# Mutating a minibinder against a tetratricopeptide repeat protein

The target is a tetratricopeptide repeat protein from Plastoroseomonas hellenica.

Target sequence: MADFNEALRLDPRYATALANRGLVYLLREDPDRALADFEALVAQEPRDIQGLRGRGRARALKGDLAGAAEDADRLLALAPGAADGYEVRGLLRLLRGEFGPAREDYDRAIAINGRRWEFPLERGIARERLGDAEGARADQSLAERIVGEGRSGANPDVLARRRSALSSRLAPLGAPN

Starting sequence of the 64-residue minibinder: MKFTKKDIKEIIKEAKKAKKENDWDNEDVIQFIGVKVEESPDKNAEKIQFAIVYYILNFGDDDD

This is the structural model for those sequences.
Amino acid sequence: MADFNEALRLDPRYATALANRGLVYLLREDPDRALADFEALVAQEPRDIQGLRGRGRARALKGDLAGAAEDADRLLALAPGAADGYEVRGLLRLLRGEFGPAREDYDRAIAINGRRWEFPLERGIARERLGDAEGARADQSLAERIVGEGRSGANPDVLARRRSALSSRLAPLGAPN
Amino acid sequence: MKFTKKDIKEIIKEAKKAKKENDWDNEDVIQFIGVKVEESPDKNAEKIQFAIVYYILNFGDDDD
């Protein structure tokens, strides 16, 4: 019995299944269940990039901004040339109301990986909060273009849902300028 | 209102085609399947999404 349970935990498909299920939960706007899956993944593989990225995102969305910062710092140390750390740090800074620093992190994430609609969408929210309405409109158009060109499996409803979910989490910070 | 076996087969076929045509990574595929499943509000939509994601990402290159 104990050897069977250990063999399951050593199965590479178990780690992949946790990562993919956690991503499904994040995309369904369920950070509670996403966090559970990413915690299990990181417990088993403490240096797994997708695990740390997913946990950091889930932590930020649940308001654990200090825990999200720990995961972002870890990602930046492990993979400084990847967008993952900047993505997580940008998100936690956005949700903390640090809109200038959040925009800078999204600038870097976009420069590394231009295929993600999420980065311009979220940078646009930061830009709106900074009073940069022209920049925010440009970012909205860029996110829509990425989706419209088939570079992602998303559609316009997914973009609207993400924006709505983030706006709700930002509401305690008050109205933009 | 409810997913049939035919509906699921069509989602898999579309997802495989789109993945090849667009060089999608796993997150792109997961997002697409979520979009397709959410088009019809079914109480089993979450389970269907997980099953399709698991199938495509683990067995997507297999024969019919």
């Amino acid at each position: 019995m104990a050897d069977f349970n250990e063999a399951l935990r050593l199965d590479p498909r178990y780690a992949t299944a946790l990562a993919n299920r956690g991503l499904v939960y994040l995309l369904r706007e369920d950070p509670d269940r996403a966090l559970a899956d990413f915690e299990a993944l990181v417990a088993q593989e403490p240096r797994d990039i997708q695990g740390l990225r997913g946990r950091g995102r889930a932590r930020a969305l649940k308001g654990d901004l200090a825990g999200a910062a720990e995961d972002a710092d870890r990602l930046l140390a492990l993979a400084p040339g990847a967008a993952d750390g900047y993505e997580v740090r940008g998100l936690l800074r956005l949700l903390r109301g640090e809109f200038g620093p959040a925009r800078e992190d999204y600038d870097r994430a976009i420069a590394i990986n231009g295929r993600r609609w999420e980065f311009p969408l979220e940078r646009g929210i930061a830009r709106e909060r900074l009073g940069d309405a022209e920049g925010a409109r440009a970012d909205q158009s860029l996110a829509e273009r990425i989706v419209g060109e088939g570079r992602s499996g998303a559609n316009p409803d997914v973009l609207a849902r993400r924006r709505s979910a983030l706006s709700s989490r930002l509401a305690p910070l008050g109205a933009p300028n | 209102m409810k997913f049939t076996k035919k509906d699921i087969k069509e989602i898999i076929k579309e997802a495989k085609k789109a993945k090849k045509e667009n060089d999608w990574d796993n997150e792109d595929v997961i997002q697409f399947i979520g979009v397709k499943v959410e088009e019809s509000p079914d109480k089993n939509a979450e389970k269907i999404q997980f099953a399709i994601v698991y199938y495509i990402l683990n067995f997507g290159d297999d024969d019919d």

All structures and binding effects described here are predicted by computation, and none has been measured.

## 1. E27M+E38V

The double mutant E27M+E38V underperforms the starting design in silico by a wide margin. Both glutamates lie in binder helix 2 and face positive charge. Binder E27 rests against target L23 and forms salt bridges with target R53, R57 and R116, although it also lies near the target's acidic E118. Binder E38 pairs with target R28 and R161.

Methionine and valine cannot form salt bridges, so lost charge pairing is a likely cause. The mutant cannot be placed reliably on the target, however, and the effects of the two mutations cannot be separated. The starting design remains the parent, the best design so far.

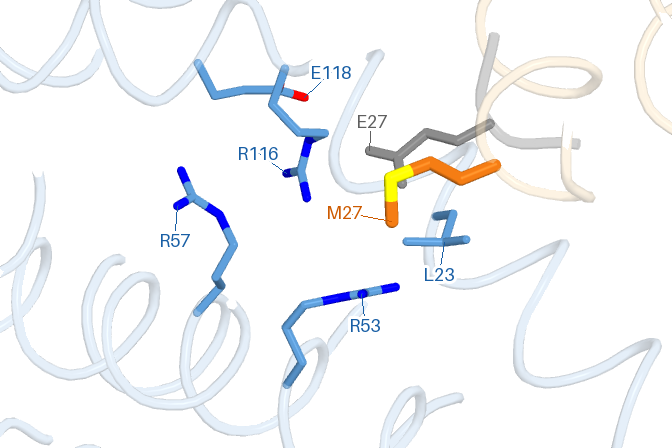
Binder mutation E27M is shown with the old side chain in gray, the new one in orange, and target L23, R53, R57, R116 and E118 in blue. The close-ups each come from a single predicted structure, whose polar contacts are dashed; some don't hold up in repeat predictions, and the text doesn't count them.

## 2. E27D+E38Q+V53L

With E27D+E38Q+V53L, predicted binding is far weaker than the parent's. Aspartate keeps the charge at binder position 27 but shortens its reach, while glutamine keeps the length at position 38 but removes the charge. In helix 3, leucine enlarges binder V53, which only grazes target N20 and V24.

Again no dependable model of the complex emerges. Poorer pairing with the target's arginines is plausible, but crowding by the leucine could also contribute. The parent is kept.

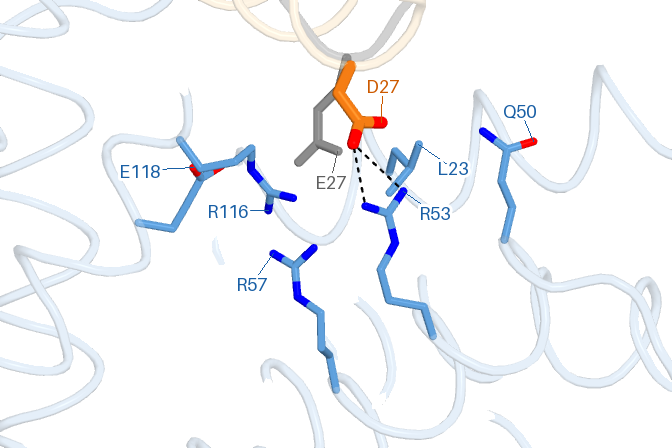
Binder mutation E27D is shown with target L23, Q50, R53, R57, R116 and E118.

## 3. Q31Y+K43P

Q31Y+K43P is predicted to be neutral. Binder Q31, in helix 2, sits against target L27, W117, G153 and A154 and hydrogen bonds to W117 and S152. Tyrosine keeps that packing, reaches target V158, and hydrogen bonds to target E118 and R162 instead. The site seems to have room for a larger side chain that trades one set of polar partners for another.

Binder position 43 lies in a loop and makes no lasting target contact as either lysine or proline. Neither mutation is carried forward.

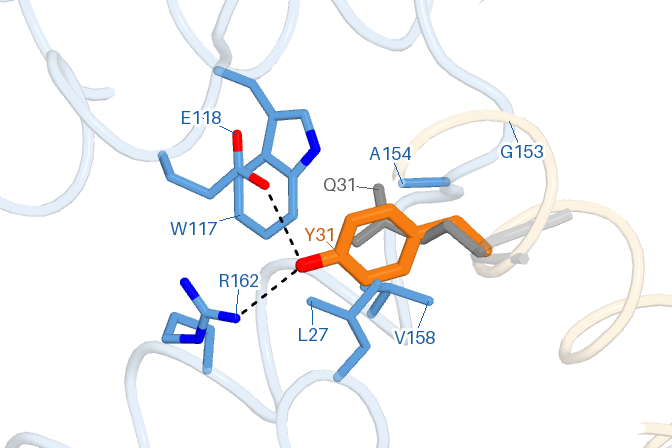
Binder mutation Q31Y is shown with target L27, W117, E118, G153, A154, V158 and R162.

## 4. E27M+Q31F

The combination E27M+Q31F is predicted to diminish binding. Methionine removes the charge with which binder E27 engages the target's arginines, and phenylalanine cannot reproduce the hydrogen bonds from binder Q31 to target W117 and S152.

The mutant's position on the target is too uncertain to give new contacts. E27M has now appeared in two unfavorable mutants, which casts suspicion on it without isolating its effect. The parent stays unchanged.

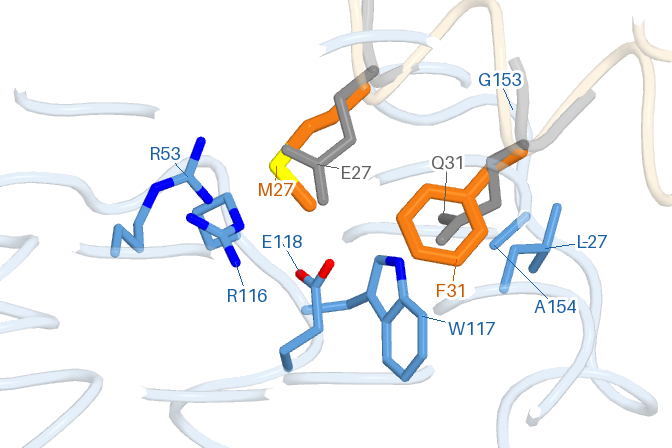
Binder mutations Q31F and E27M are shown with target L27, R53, R116, W117, E118, G153 and A154.

## 5. I56V

The single mutant I56V outperforms the parent in silico. The mutation trims one carbon from a side chain in binder helix 3, and neither isoleucine nor valine has a persistent contact with the target there.

The differences appear elsewhere: binder N26 gains a hydrogen bond to target N20, binder V53 settles against target V24, and binder E46 comes near the like-charged target D30. A small adjustment of the binder's helices may be responsible, but the contacts do not establish a mechanism. The I56V mutant becomes the parent.

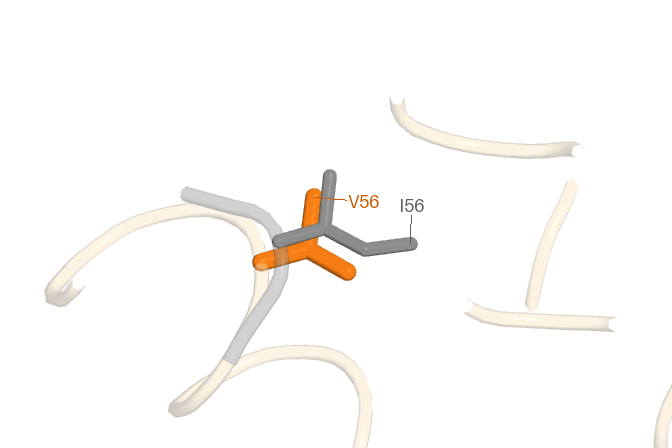
Binder mutation I56V is shown, with no target residue close enough to be drawn.

## 6. Q31R

Q31R leaves predicted binding about the same. Arginine preserves the binder glutamine's packing and extends to target V158. It replaces the hydrogen bond to target W117 with a salt bridge to target E118 and a hydrogen bond to the backbone of target S152.

The new positive charge also lies near target R116, and binder V35 loses contact with target A154. These costs may offset the gains, so a new salt bridge need not mean a better design. The parent retains Q31.

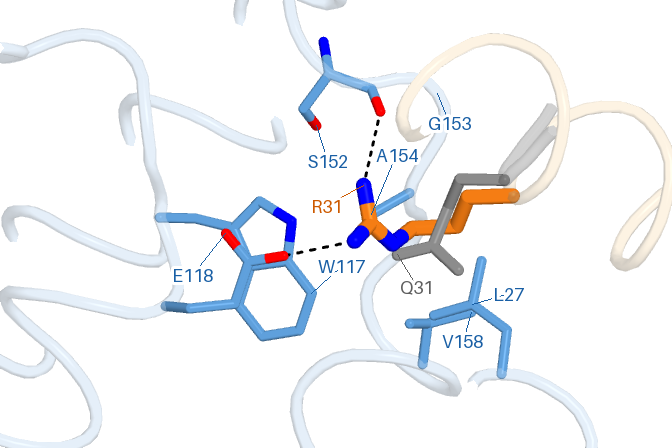
Binder mutation Q31R is shown with target L27, W117, E118, S152, G153, A154 and V158.

## 7. N22F+Q31E+N58V

With N22F+Q31E+N58V, the modelled interface deteriorates. Binder N22, in helix 1, makes a backbone hydrogen bond to target R115, whereas phenylalanine loses this bond and only brushes target R115 and G150. Glutamate at binder position 31 packs as glutamine does and hydrogen bonds to target W117 and S152, but puts a negative charge beside target E118. In binder helix 3, valine turns the glancing contacts of N58 into packing against target R13 and A17.

The lost backbone bond and the charge repulsion are both reasonable explanations, though neither is tested alone. The mutant is set aside.

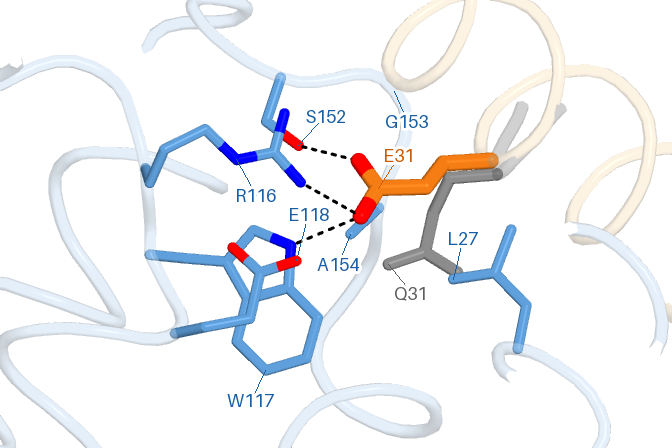
Binder mutation Q31E is shown with target L27, R116, W117, E118, S152, G153 and A154.

## 8. F32Y

The F32Y mutant performs on a par with the parent in silico. Binder F32, in helix 2, lies against target G153, and tyrosine does the same. The added hydroxyl finds no partner on the target, which probably explains why so little changes. Phenylalanine stays.

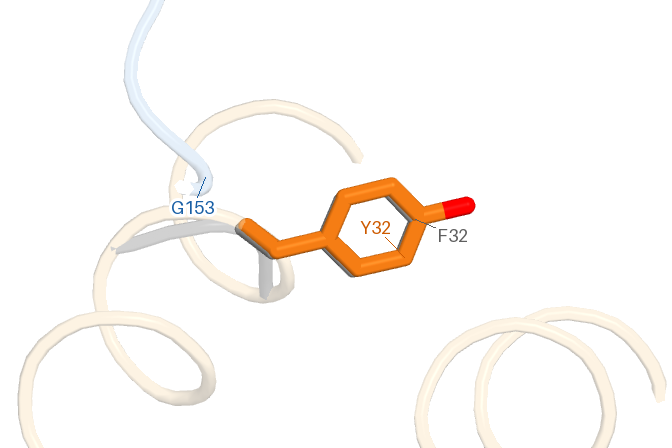
Binder mutation F32Y is shown with target G153.

## 9. P41G+N58V

P41G+N58V is predicted to boost binding. Binder N58 only skims target R13, T16, A17 and N20, while valine packs against R13 and A17. A small hydrophobic side chain suits an alanine methyl group and the aliphatic stem of an arginine. Binder position 41 is in a loop without stable target contacts, where glycine allows more backbone freedom than proline.

Elsewhere, binder D28 gains contact with target S152, while the salt bridges from binder E38 to target R161 and from binder E46 to target R28 disappear. The valine's packing is the most direct explanation for the gain, but N58V was also in the unfavorable mutant 7, and the loop change may matter. Both mutations pass into the parent.

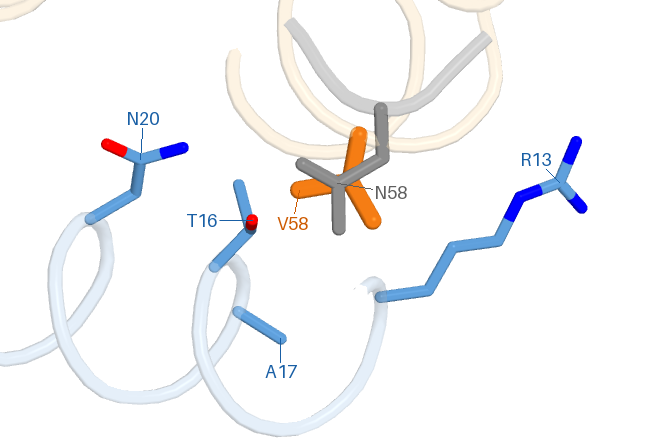
Binder mutation N58V is shown with target R13, T16, A17 and N20.

## 10. Q31R

Made on the new parent, Q31R is again predicted to be neutral. Binder Q31 now hydrogen bonds to target W117 and E118. Arginine substitutes a salt bridge to E118 and a hydrogen bond to the target S152 backbone. It also gains target V158, gives up target L27 and approaches the positive target R116. The exchange appears roughly even, and the parent is unchanged.

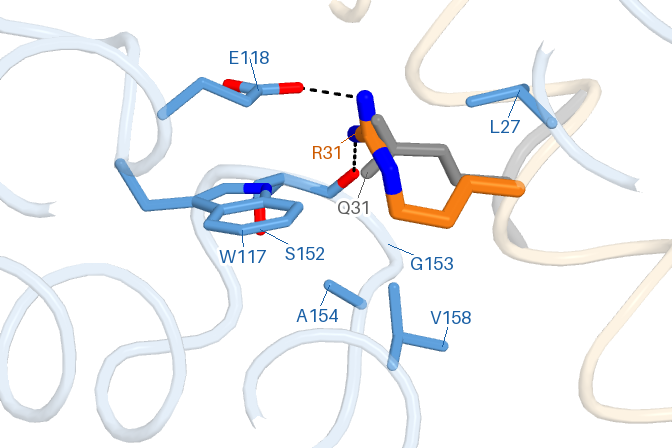
Binder mutation Q31R is shown beside target L27, W117, E118, S152, G153, A154 and V158.

## 11. Q31R+F50L+Y54M

With Q31R+F50L+Y54M, the modelled interface improves. Binder R31 pairs with target E118 and packs against target L27, W117, G153, A154 and V158, this time without a close approach to R116. In binder helix 3, L50 covers the same target residues as phenylalanine: R21, V24 and Y25. Binder Y54 hardly reaches target A17, whereas the flexible methionine fits against both A17 and R21.

Binder E46 also regains its salt bridge to target R28, and binder V58 exchanges target R13 for N20. Because Q31R alone is neutral on this parent, the gain probably requires one or both helix 3 mutations, perhaps because aliphatic side chains fit this surface better than aromatic rings. All three mutations are carried forward.

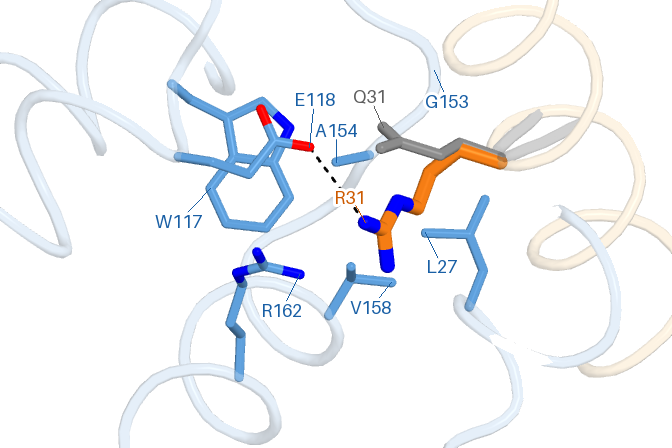
Binder mutation Q31R is shown with target L27, W117, E118, G153, A154, V158 and R162.

## 12. N22Q+N26L

N22Q+N26L is predicted to be deleterious. Glutamine at binder position 22 loses the backbone hydrogen bond to target R115 and makes only faint contact with that residue and target E149, G150 and R151. In binder helix 2, leucine replaces the hydrogen bond from N26 to target N20 with packing against target N20 and L23.

Binder D28 gains a salt bridge to target R115, but binder R31 loses target V158 and binder L57 loses target N20. The result suggests that at least one of the asparagines is useful, and both remain in the parent.

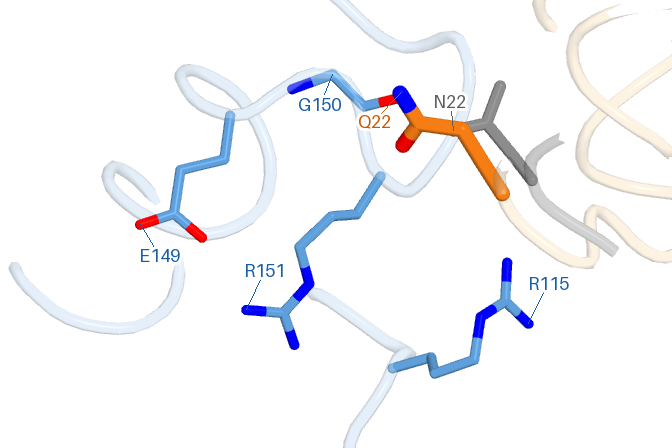
Binder mutation N22Q is shown with target R115, E149, G150 and R151.

## 13. D28V+Q49E

D28V+Q49E makes no appreciable difference to predicted binding. Position 28, in binder helix 2, touches target S152 as either aspartate or valine. In binder helix 3, E49 keeps the glutamine's contact with target V24 and converts its hydrogen bond to target R28 into a salt bridge.

That arginine already pairs with binder E38 and E46, so a further acid may add little. Opposing effects of the two mutations are also possible. Neither is adopted.

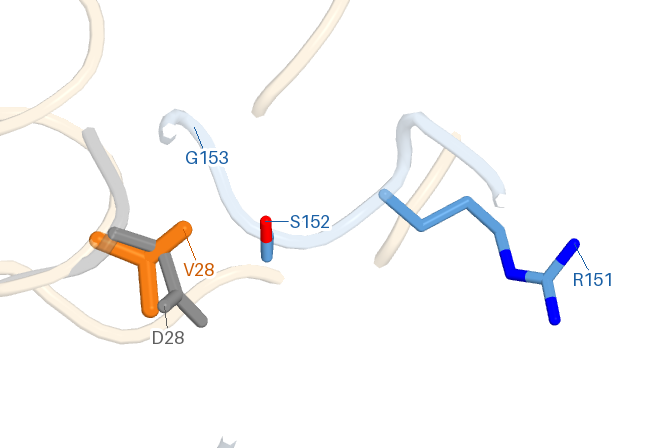
Binder mutation D28V is shown with target R151, S152 and G153.

## 14. L57Y

The L57Y mutant underperforms the parent in silico. Both side chains lie against target N20 from binder helix 3, but other contacts shift. Binder V53 gains target N20, while binder V58 loses it, binder F59 loses target R13, and binder R31 loses target V158. The bulkier ring may keep the end of the helix from seating closely. Leucine is retained.

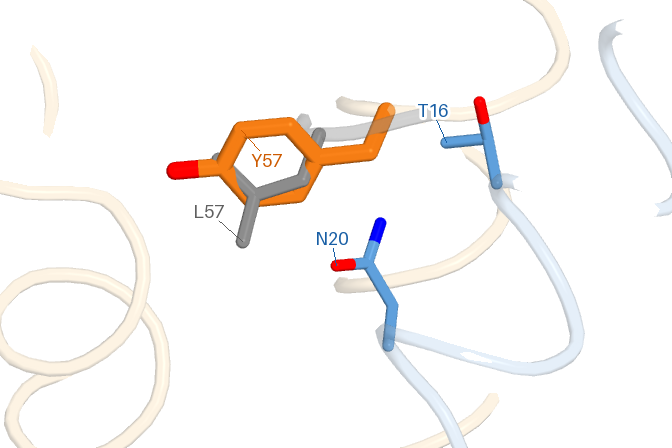
Binder mutation L57Y is shown with target T16 and N20.

## 15. E27D+R31K

For E27D+R31K, predicted binding is weaker, even though both charges are conserved. Binder D27 still pairs with target R53 and R116 but no longer reaches target R57 or L27. Binder K31 keeps the salt bridge to target E118, but loses target V158 and lies near the positive target R116.

Both replacements are shorter, which suggests that reach matters along with charge at one or both positions. The parent is kept.

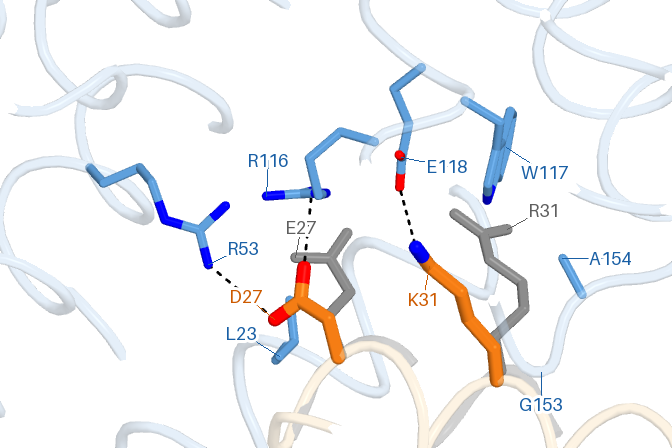
Binder mutations R31K and E27D are shown with target L23, R53, R116, W117, E118, G153 and A154.

## The final design and what the target favors

The best design is mutant 11, which carries Q31R+P41G+F50L+Y54M+I56V+N58V relative to the start. It far outperforms the starting design in silico, and its interface is modelled with confidence.

Final sequence: MKFTKKDIKEIIKEAKKAKKENDWDNEDVIRFIGVKVEESGDKNAEKIQLAIVMYVLVFGDDDD

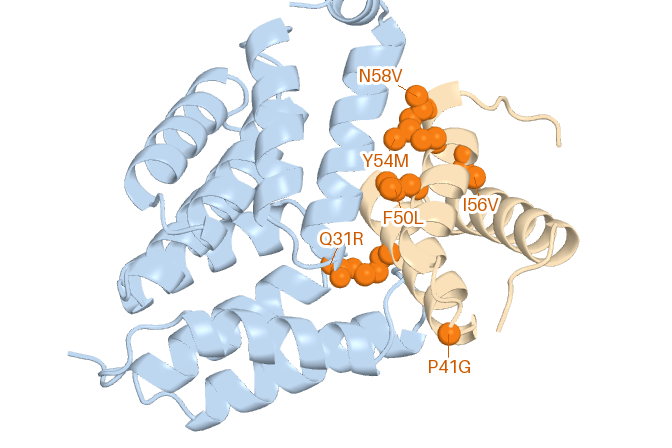
The whole final complex is shown with the target in pale blue, the binder in pale orange, and side chains that differ from the start as orange spheres.

The predictions favor a binder whose helices 2 and 3 cover the target surface from R13 to R28 and bring acids to the surrounding arginines. Glutamate appears preferred at binder position 27, where it reaches target R53, R57 and R116, while binder E38 and E46 engage target R28. Every mutant that replaces E27 or E38 has weaker predicted binding, although each carries more than one mutation. Binder position 31 is more tolerant: glutamine, arginine and tyrosine all pack near target W117 and find polar partners.

Between the charges, binder I30 and V53 cover target V24. Along helix 3, the favored set is aliphatic and moderate in size, with binder L50, M54, L57 and V58 spanning target A17, N20, R21, V24 and Y25. At the edges, binder N22 and N26 supply hydrogen bonds, and the untested binder W24 lies along the target loop from R151 to G153. Valine is favored over isoleucine at binder position 56 despite having no steady contact with the target.

The predictions argue against tyrosine at binder position 57. With less certainty, because the mutations come in combinations, they also argue against shortening or neutralizing E27, neutralizing E38, placing an acid at position 31, and giving up the hydrogen bonds of N22 and N26.